User: What surface does this nanobody cover on its target, a DUF488 domain-containing protein from the Terrabacteria group?

Target sequence: MAHIQLKRVYTAAQREDGVRVLVDRLWPRGVVKGDGRVSCWLKEVAPTHELRRTFHRDHDFAAFARNYRTELSEREEAKEALRQLCALAKTVERVTLVFASKDEQHNNAVVLRNVLFKTCHL

Starting nanobody: QVQLVESGGGLVQAGDSLRLSCAASGRTGSIFAMGWFRQAPGKERERVASILWLVGRIDYADSVKGRFTISRDNAKRTLYLQMNTLKPEDTAVYYCAAKDLSLDKYWGQGTQVTVSS

Structure prediction before any mutation:
């Protein structure tokens, strides 16, 4: 059974991280593909560009979290990606959600982990 | 509700190569993992090679490592097994398998590979 942890994508990859899944819609600057920091990029599970822009403008995390949860439950692209992430979490020993934000408490990966715990029976 | 059809089996001599194909159809967007298994007469079915579709993580049985290569074509929804340096002990019916996002398993009907000395 997988344990879901969160790390900034810029941290050095450790073997204990398992599969490092990038959950941002944009590829992070300064991260070279194939250097081990991103095992796979699941951009379809990330907040839409519209939601990301709104959050950057108003900095309202509570509204962001509500709207992102709605995207994860209603948008077909996001629902499919969430199912893929859920199956992965049930299959591998560890999944690490990686993200670029400097704010480690108020970001999309925090919201996504909570959704996974509630919907994937982890 | 995934259908799997294997092809590419046949009779070859030791040292030869074969390439197996597995065409997936149906709800292929729900595929989470695919792999190749084999069953020789009187033996249990054993895993040969597998791939987690999303992340591309590949695992091989020790008996085939270095000789067999699993690969995929996402556009064609097709899994391949390139089998090099075949040995008589590779003789078996080879099965394609898939696991969907609910972790349900699907099997093809198999293709015979026979390696003569």

Reply: It covers a helical face running from the target's Gln84 through Ala87 and Leu88 to Thr91, edged by Arg83 and Lys90, along with nearby Cys40 and Leu42. The nanobody meets it with Phe32 in CDR1, Leu52, Leu54 and Val55 in CDR2, and Leu101 and Leu103 in CDR3. Numbering is sequential along each chain and follows no antibody scheme. All structures and effects on binding here are model predictions, with no assay behind them.

User: Taking the best design so far as the reference, what does the nanobody mutation Leu52Ile do?

Reply: Leu52 rests on the target's Thr91. The mutant is predicted to improve binding and becomes the reference. Ile52 lies against Leu88 instead, so branching closer to the backbone may fit this nonpolar spot better.

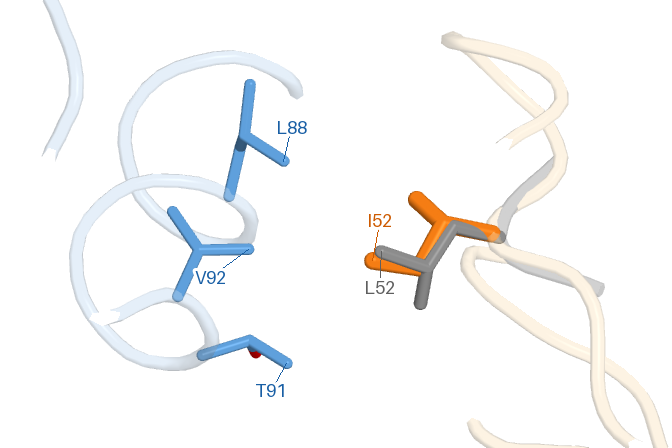
Leu52Ile beside the target's Leu88, Thr91 and Val92, with the old side chain gray, the new one orange and target residues blue. Throughout, dashed lines are the polar contacts of just the one model drawn; some don't hold up in repeat predictions, and the text doesn't count them.

User: What about Phe32Glu + Leu103Phe?

Reply: Phe32 covers the target's Ala87, Leu88 and Thr91, while Leu103 leans on Lys90. The pair is strongly disfavored by the calculation, and no reliable binding pose emerges. Burying a carboxylate on a largely nonpolar patch could be costly, but this mutant alone cannot separate the two mutations.

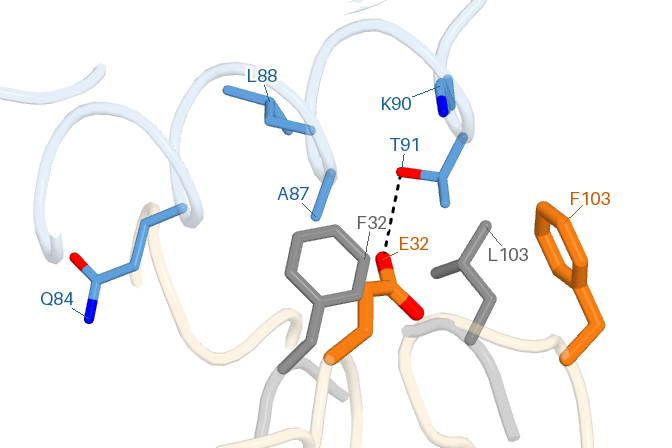
Phe32Glu + Leu103Phe with the target's Ala87, Leu88, Lys90 and Thr91.

User: And Leu103Met?

Reply: Leu103 touches the target's Lys90, presumably along its hydrocarbon stem. Methionine scores below the reference. It settles on Ala87 and leaves Lys90, which suggests that the lysine contact is worth keeping.

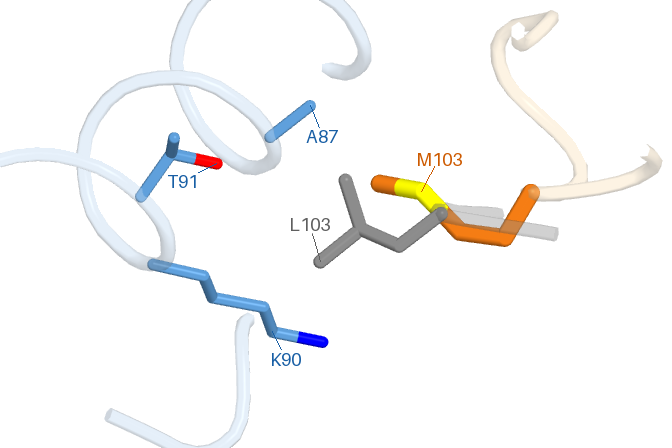
Leu103Met near the target's Ala87, Lys90 and Thr91.

User: How does Leu54Tyr fare?

Reply: In this reference, Leu54 sits against the target's Cys40. Tyrosine is predicted to be very damaging, and the model cannot place the nanobody with confidence. A long, rigid ring tipped with a hydroxyl may be hard to accommodate there.

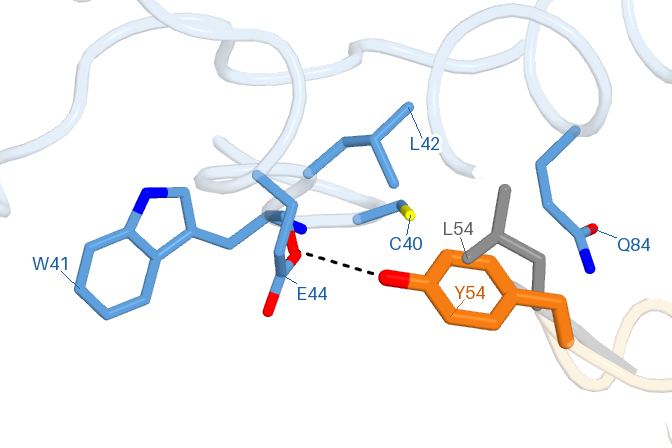
Leu54Tyr among the target's Cys40, Trp41, Leu42, Glu44 and Gln84.

User: What happens with Leu103Phe by itself?

Reply: It again replaces the leucine lying on the target's Lys90. The change is predicted to be tolerated, with no real gain, so the reference keeps leucine. Phe103 reaches Ala87 while retaining Lys90, which may be why it does better than methionine. This also points to Glu32 as the likely problem in the earlier pair.

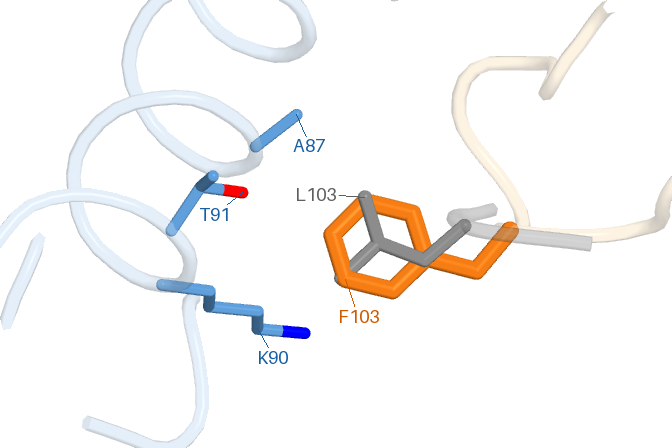
Leu103Phe beside the target's Ala87, Lys90 and Thr91.

User: What does Phe32His do?

Reply: The phenyl ring spans the target's Ala87, Leu88 and Thr91. Histidine is favored by the calculation and joins Ile52 in the reference. It stays against Ala87 and forms a hydrogen bond to Thr91, and the nanobody's Ile52 now touches Thr91 too. Histidine probably suits this spot because it keeps a flat, mostly uncharged ring while offering a partner to the threonine hydroxyl.

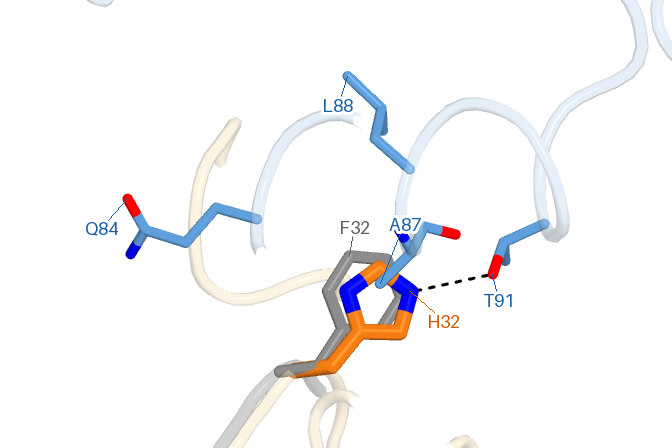
Phe32His with the target's Gln84, Ala87, Leu88 and Thr91.

User: How about Ser30Asp?

Reply: Ser30, in CDR1, has no lasting contact with the target. The mutant scores level with the reference, so serine stays. Asp30 does form a salt bridge with the target's Arg83, but the attraction may only just repay the cost of pulling both charges away from water.

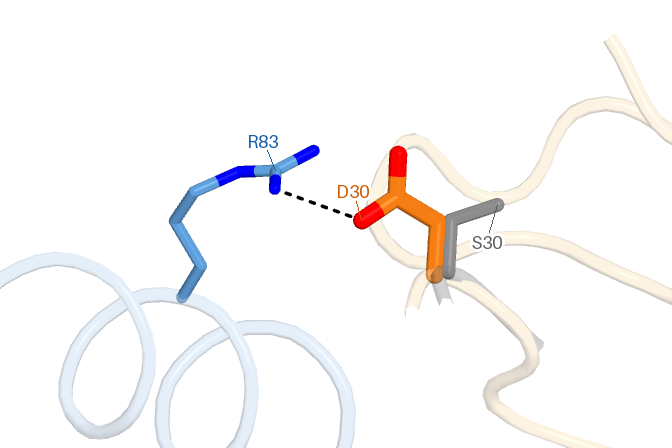
Ser30Asp and the target's Arg83.

User: What is the prediction for Leu54Tyr + Leu101Tyr?

Reply: Leu54 now touches the target's Cys40 and Gln84, and Leu101 lies across Arg83 and Gln84. Together the tyrosines are expected to hurt badly, and the predicted pose becomes unreliable. Tyr54 had that effect alone on an earlier reference, so little can be concluded about Tyr101.

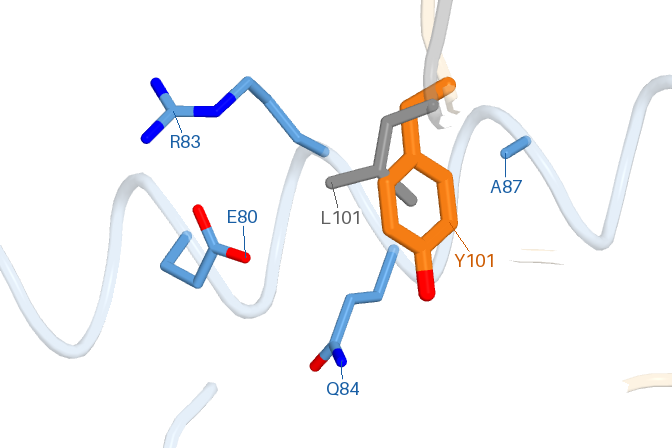
Leu101Tyr laid onto the earlier design's pose, near the target's Glu80, Arg83, Gln84 and Ala87.

User: And Leu54Phe + Arg57Pro?

Reply: Leu54 contacts the target's Cys40 and Gln84, whereas Arg57 only grazes Gly18, Val19 and Val92. This mutant scores far below the reference. Phe54 keeps the leucine's partners and adds Leu88, while Pro57 makes no consistent contact. The contacts do not explain so large a drop. The ring could be a strained fit, or proline could distort CDR2.

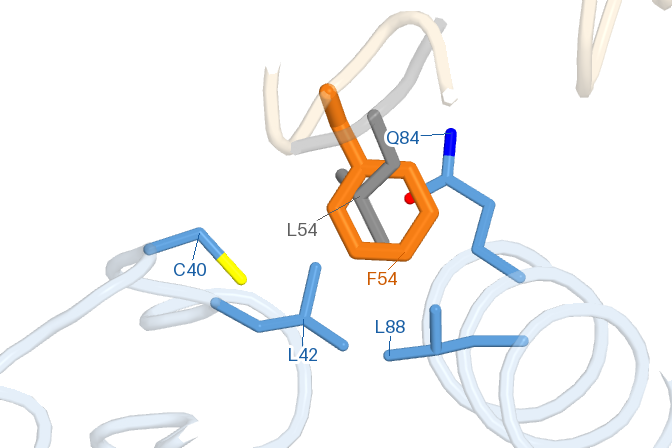
Leu54Phe among the target's Cys40, Leu42, Gln84 and Leu88.

User: What comes of Ile52Val + Leu101Tyr?

Reply: Ile52 rests on the target's Thr91, and Leu101 on Arg83 and Gln84. The combination is predicted to impair binding severely. The shorter Val52 only brushes Leu88 and Thr91, although the nanobody's His32 picks up packing against Thr91. Tyr101 lies along Glu80, Arg83 and Gln84 and hydrogen bonds to Gln84. Looser packing at position 52 may outweigh those additions, or the tyrosine may itself be costly.

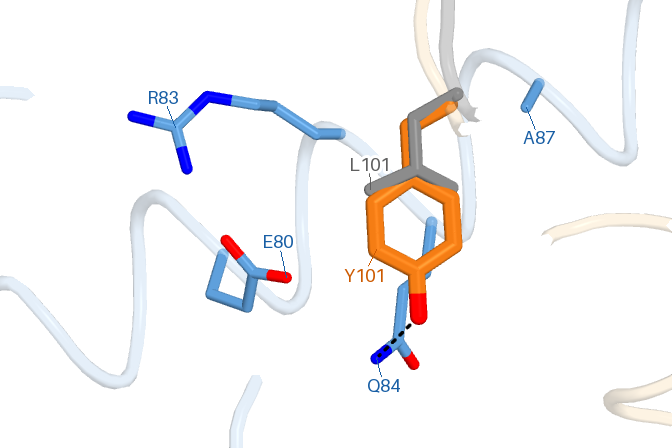
Leu101Tyr against the target's Glu80, Arg83, Gln84 and Ala87.

User: What about Gly29Ser + His32Leu?

Reply: Gly29 skims the target's Glu80, while His32 touches Ala87 and hydrogen bonds to Thr91. The calculation disfavors this mutant by a wide margin. Ser29 still only skims Glu80, and Leu32 contacts Ala87 and Thr91 without the hydrogen bond. Elsewhere in the nanobody, Leu101 gains Ala87 and Ile52 loses Thr91. Giving up the ring and its hydrogen bond is a plausible cause, but replacing a flexible glycine could also matter.

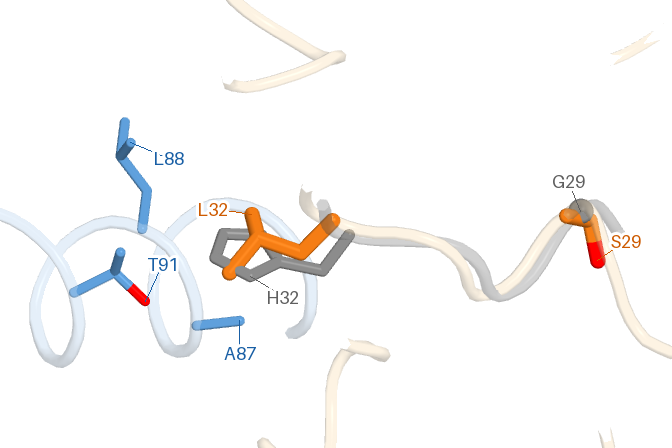
Gly29Ser + His32Leu, shown with the target's Ala87, Leu88 and Thr91.

User: How does Leu54Val + Val55Pro do?

Reply: Leu54 meets the target's Cys40 and Gln84, and Val55 nestles among Val19, Cys40 and Leu88. The pair is predicted to be highly damaging, leaving no trustworthy pose. Valine shortens the reach at position 54, and proline restricts the backbone and removes an amide hydrogen. Either might disrupt the fit of CDR2.

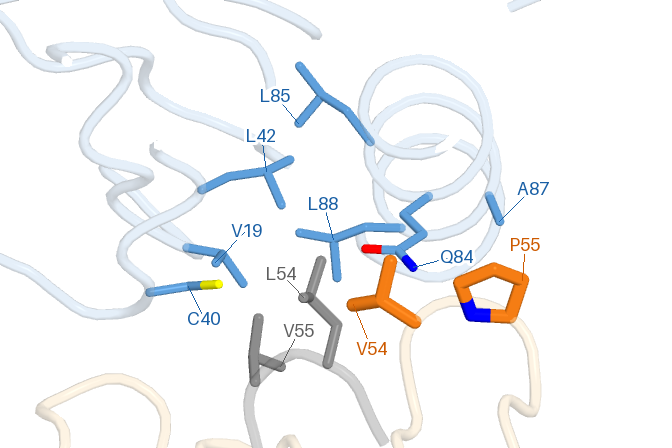
Leu54Val + Val55Pro near the target's Val19, Cys40, Leu42, Gln84 and Leu88.

User: And Leu103Lys?

Reply: Leu103 lies on the target's Lys90. Lysine is expected to hurt greatly, and the model finds no convincing arrangement of the complex. The likely reason is that it sets one positive charge beside another, where leucine and phenylalanine offer a neutral surface.

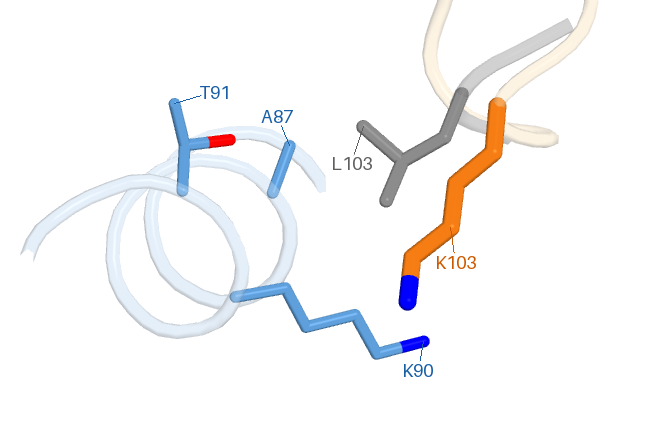
Leu103Lys laid onto the earlier design's pose, beside the target's Ala87, Lys90 and Thr91.

User: What does Leu101Phe + Leu103Ile give?

Reply: These CDR3 leucines cover the target's Arg83 and Gln84, and its Lys90, respectively. The mutant scores well below the reference, by a large margin, and its placement is uncertain. Both replacements are hydrophobic, so shape is the likelier issue, though neither can be singled out.

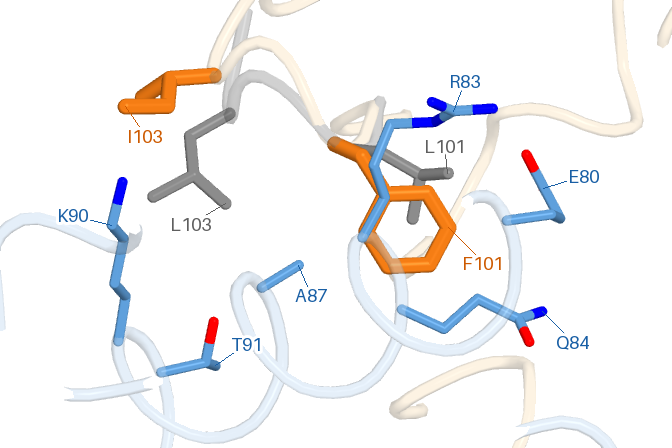
Leu101Phe + Leu103Ile laid onto the earlier design's pose, along the target's Arg83, Gln84, Ala87 and Lys90.

User: What about Val55Ile + Gly56Asp?

Reply: Val55 sits among the target's Val19, Cys40 and Leu88, while Gly56 has no regular partner on the target. The pair is predicted to be advantageous, and both mutations enter the reference. Ile55 keeps the same neighbors, and Asp56 makes no stable contact. An extra carbon may fill the hydrophobic hollow more fully, but aspartate could act through loop shape or overall charge, so the credit cannot be assigned.

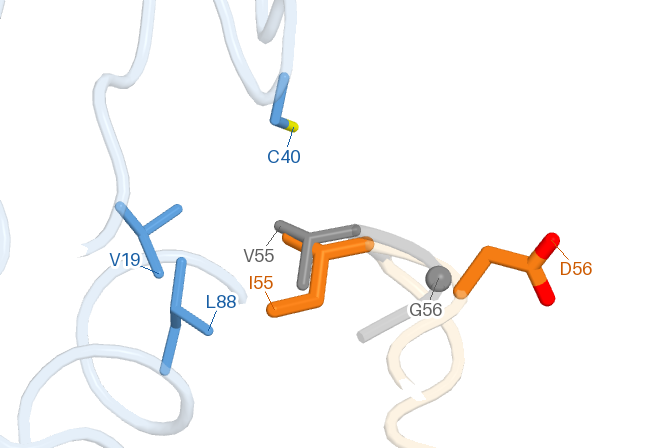
Val55Ile + Gly56Asp with the target's Val19, Cys40 and Leu88.

User: How does Ser30Asp fare on this reference?

Reply: Ser30 still has no persistent contact with the target. The mutation is again predicted to be neutral and is not kept. Asp30 pairs with the target's Arg83 as before, reinforcing the impression that this peripheral salt bridge adds little.

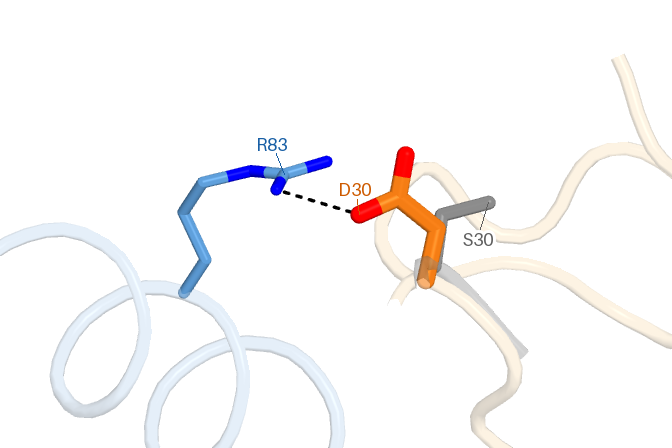
Ser30Asp next to the target's Arg83.

User: Which design is best overall?

Reply: The one carrying Phe32His + Leu52Ile + Val55Ile + Gly56Asp. It scores far above the starting nanobody and its interface is modelled with confidence, though whether it really binds is unknown.

Final nanobody: QVQLVESGGGLVQAGDSLRLSCAASGRTGSIHAMGWFRQAPGKERERVASIIWLIDRIDYADSVKGRFTISRDNAKRTLYLQMNTLKPEDTAVYYCAAKDLSLDKYWGQGTQVTVSS

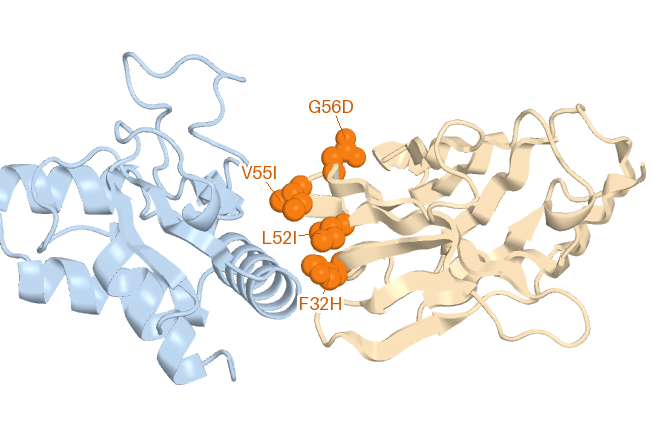
The whole final complex, with the target pale blue, the nanobody pale orange and side chains that differ from the start as orange spheres.

User: So what does this target want from a binder?

Reply: The predictions favor closely fitted, mostly nonpolar side chains with one well-placed hydrogen bond. At nanobody position 32 they favor histidine, which in the final model lies on the target's Ala87 and Leu88 and bonds to Thr91. In CDR2 they favor Ile52 on Thr91, Leu54 on Cys40, and Ile55, introduced together with Asp56, among Val19, Cys40 and Leu88. In CDR3, Leu101 suits the target's Arg83 and Gln84, and Leu103 suits Lys90, with phenylalanine an equal alternative at 103.

They argue against tyrosine at 54, lysine or methionine at 103, and probably glutamate at 32. Prolines in CDR2, aromatics at 101, valine at 52 and leucine at 32 appear only in strongly disfavored pairs, so they call for caution without being individually to blame. Extra contacts are not enough in themselves: even a salt bridge to the target's Arg83 brings no predicted gain.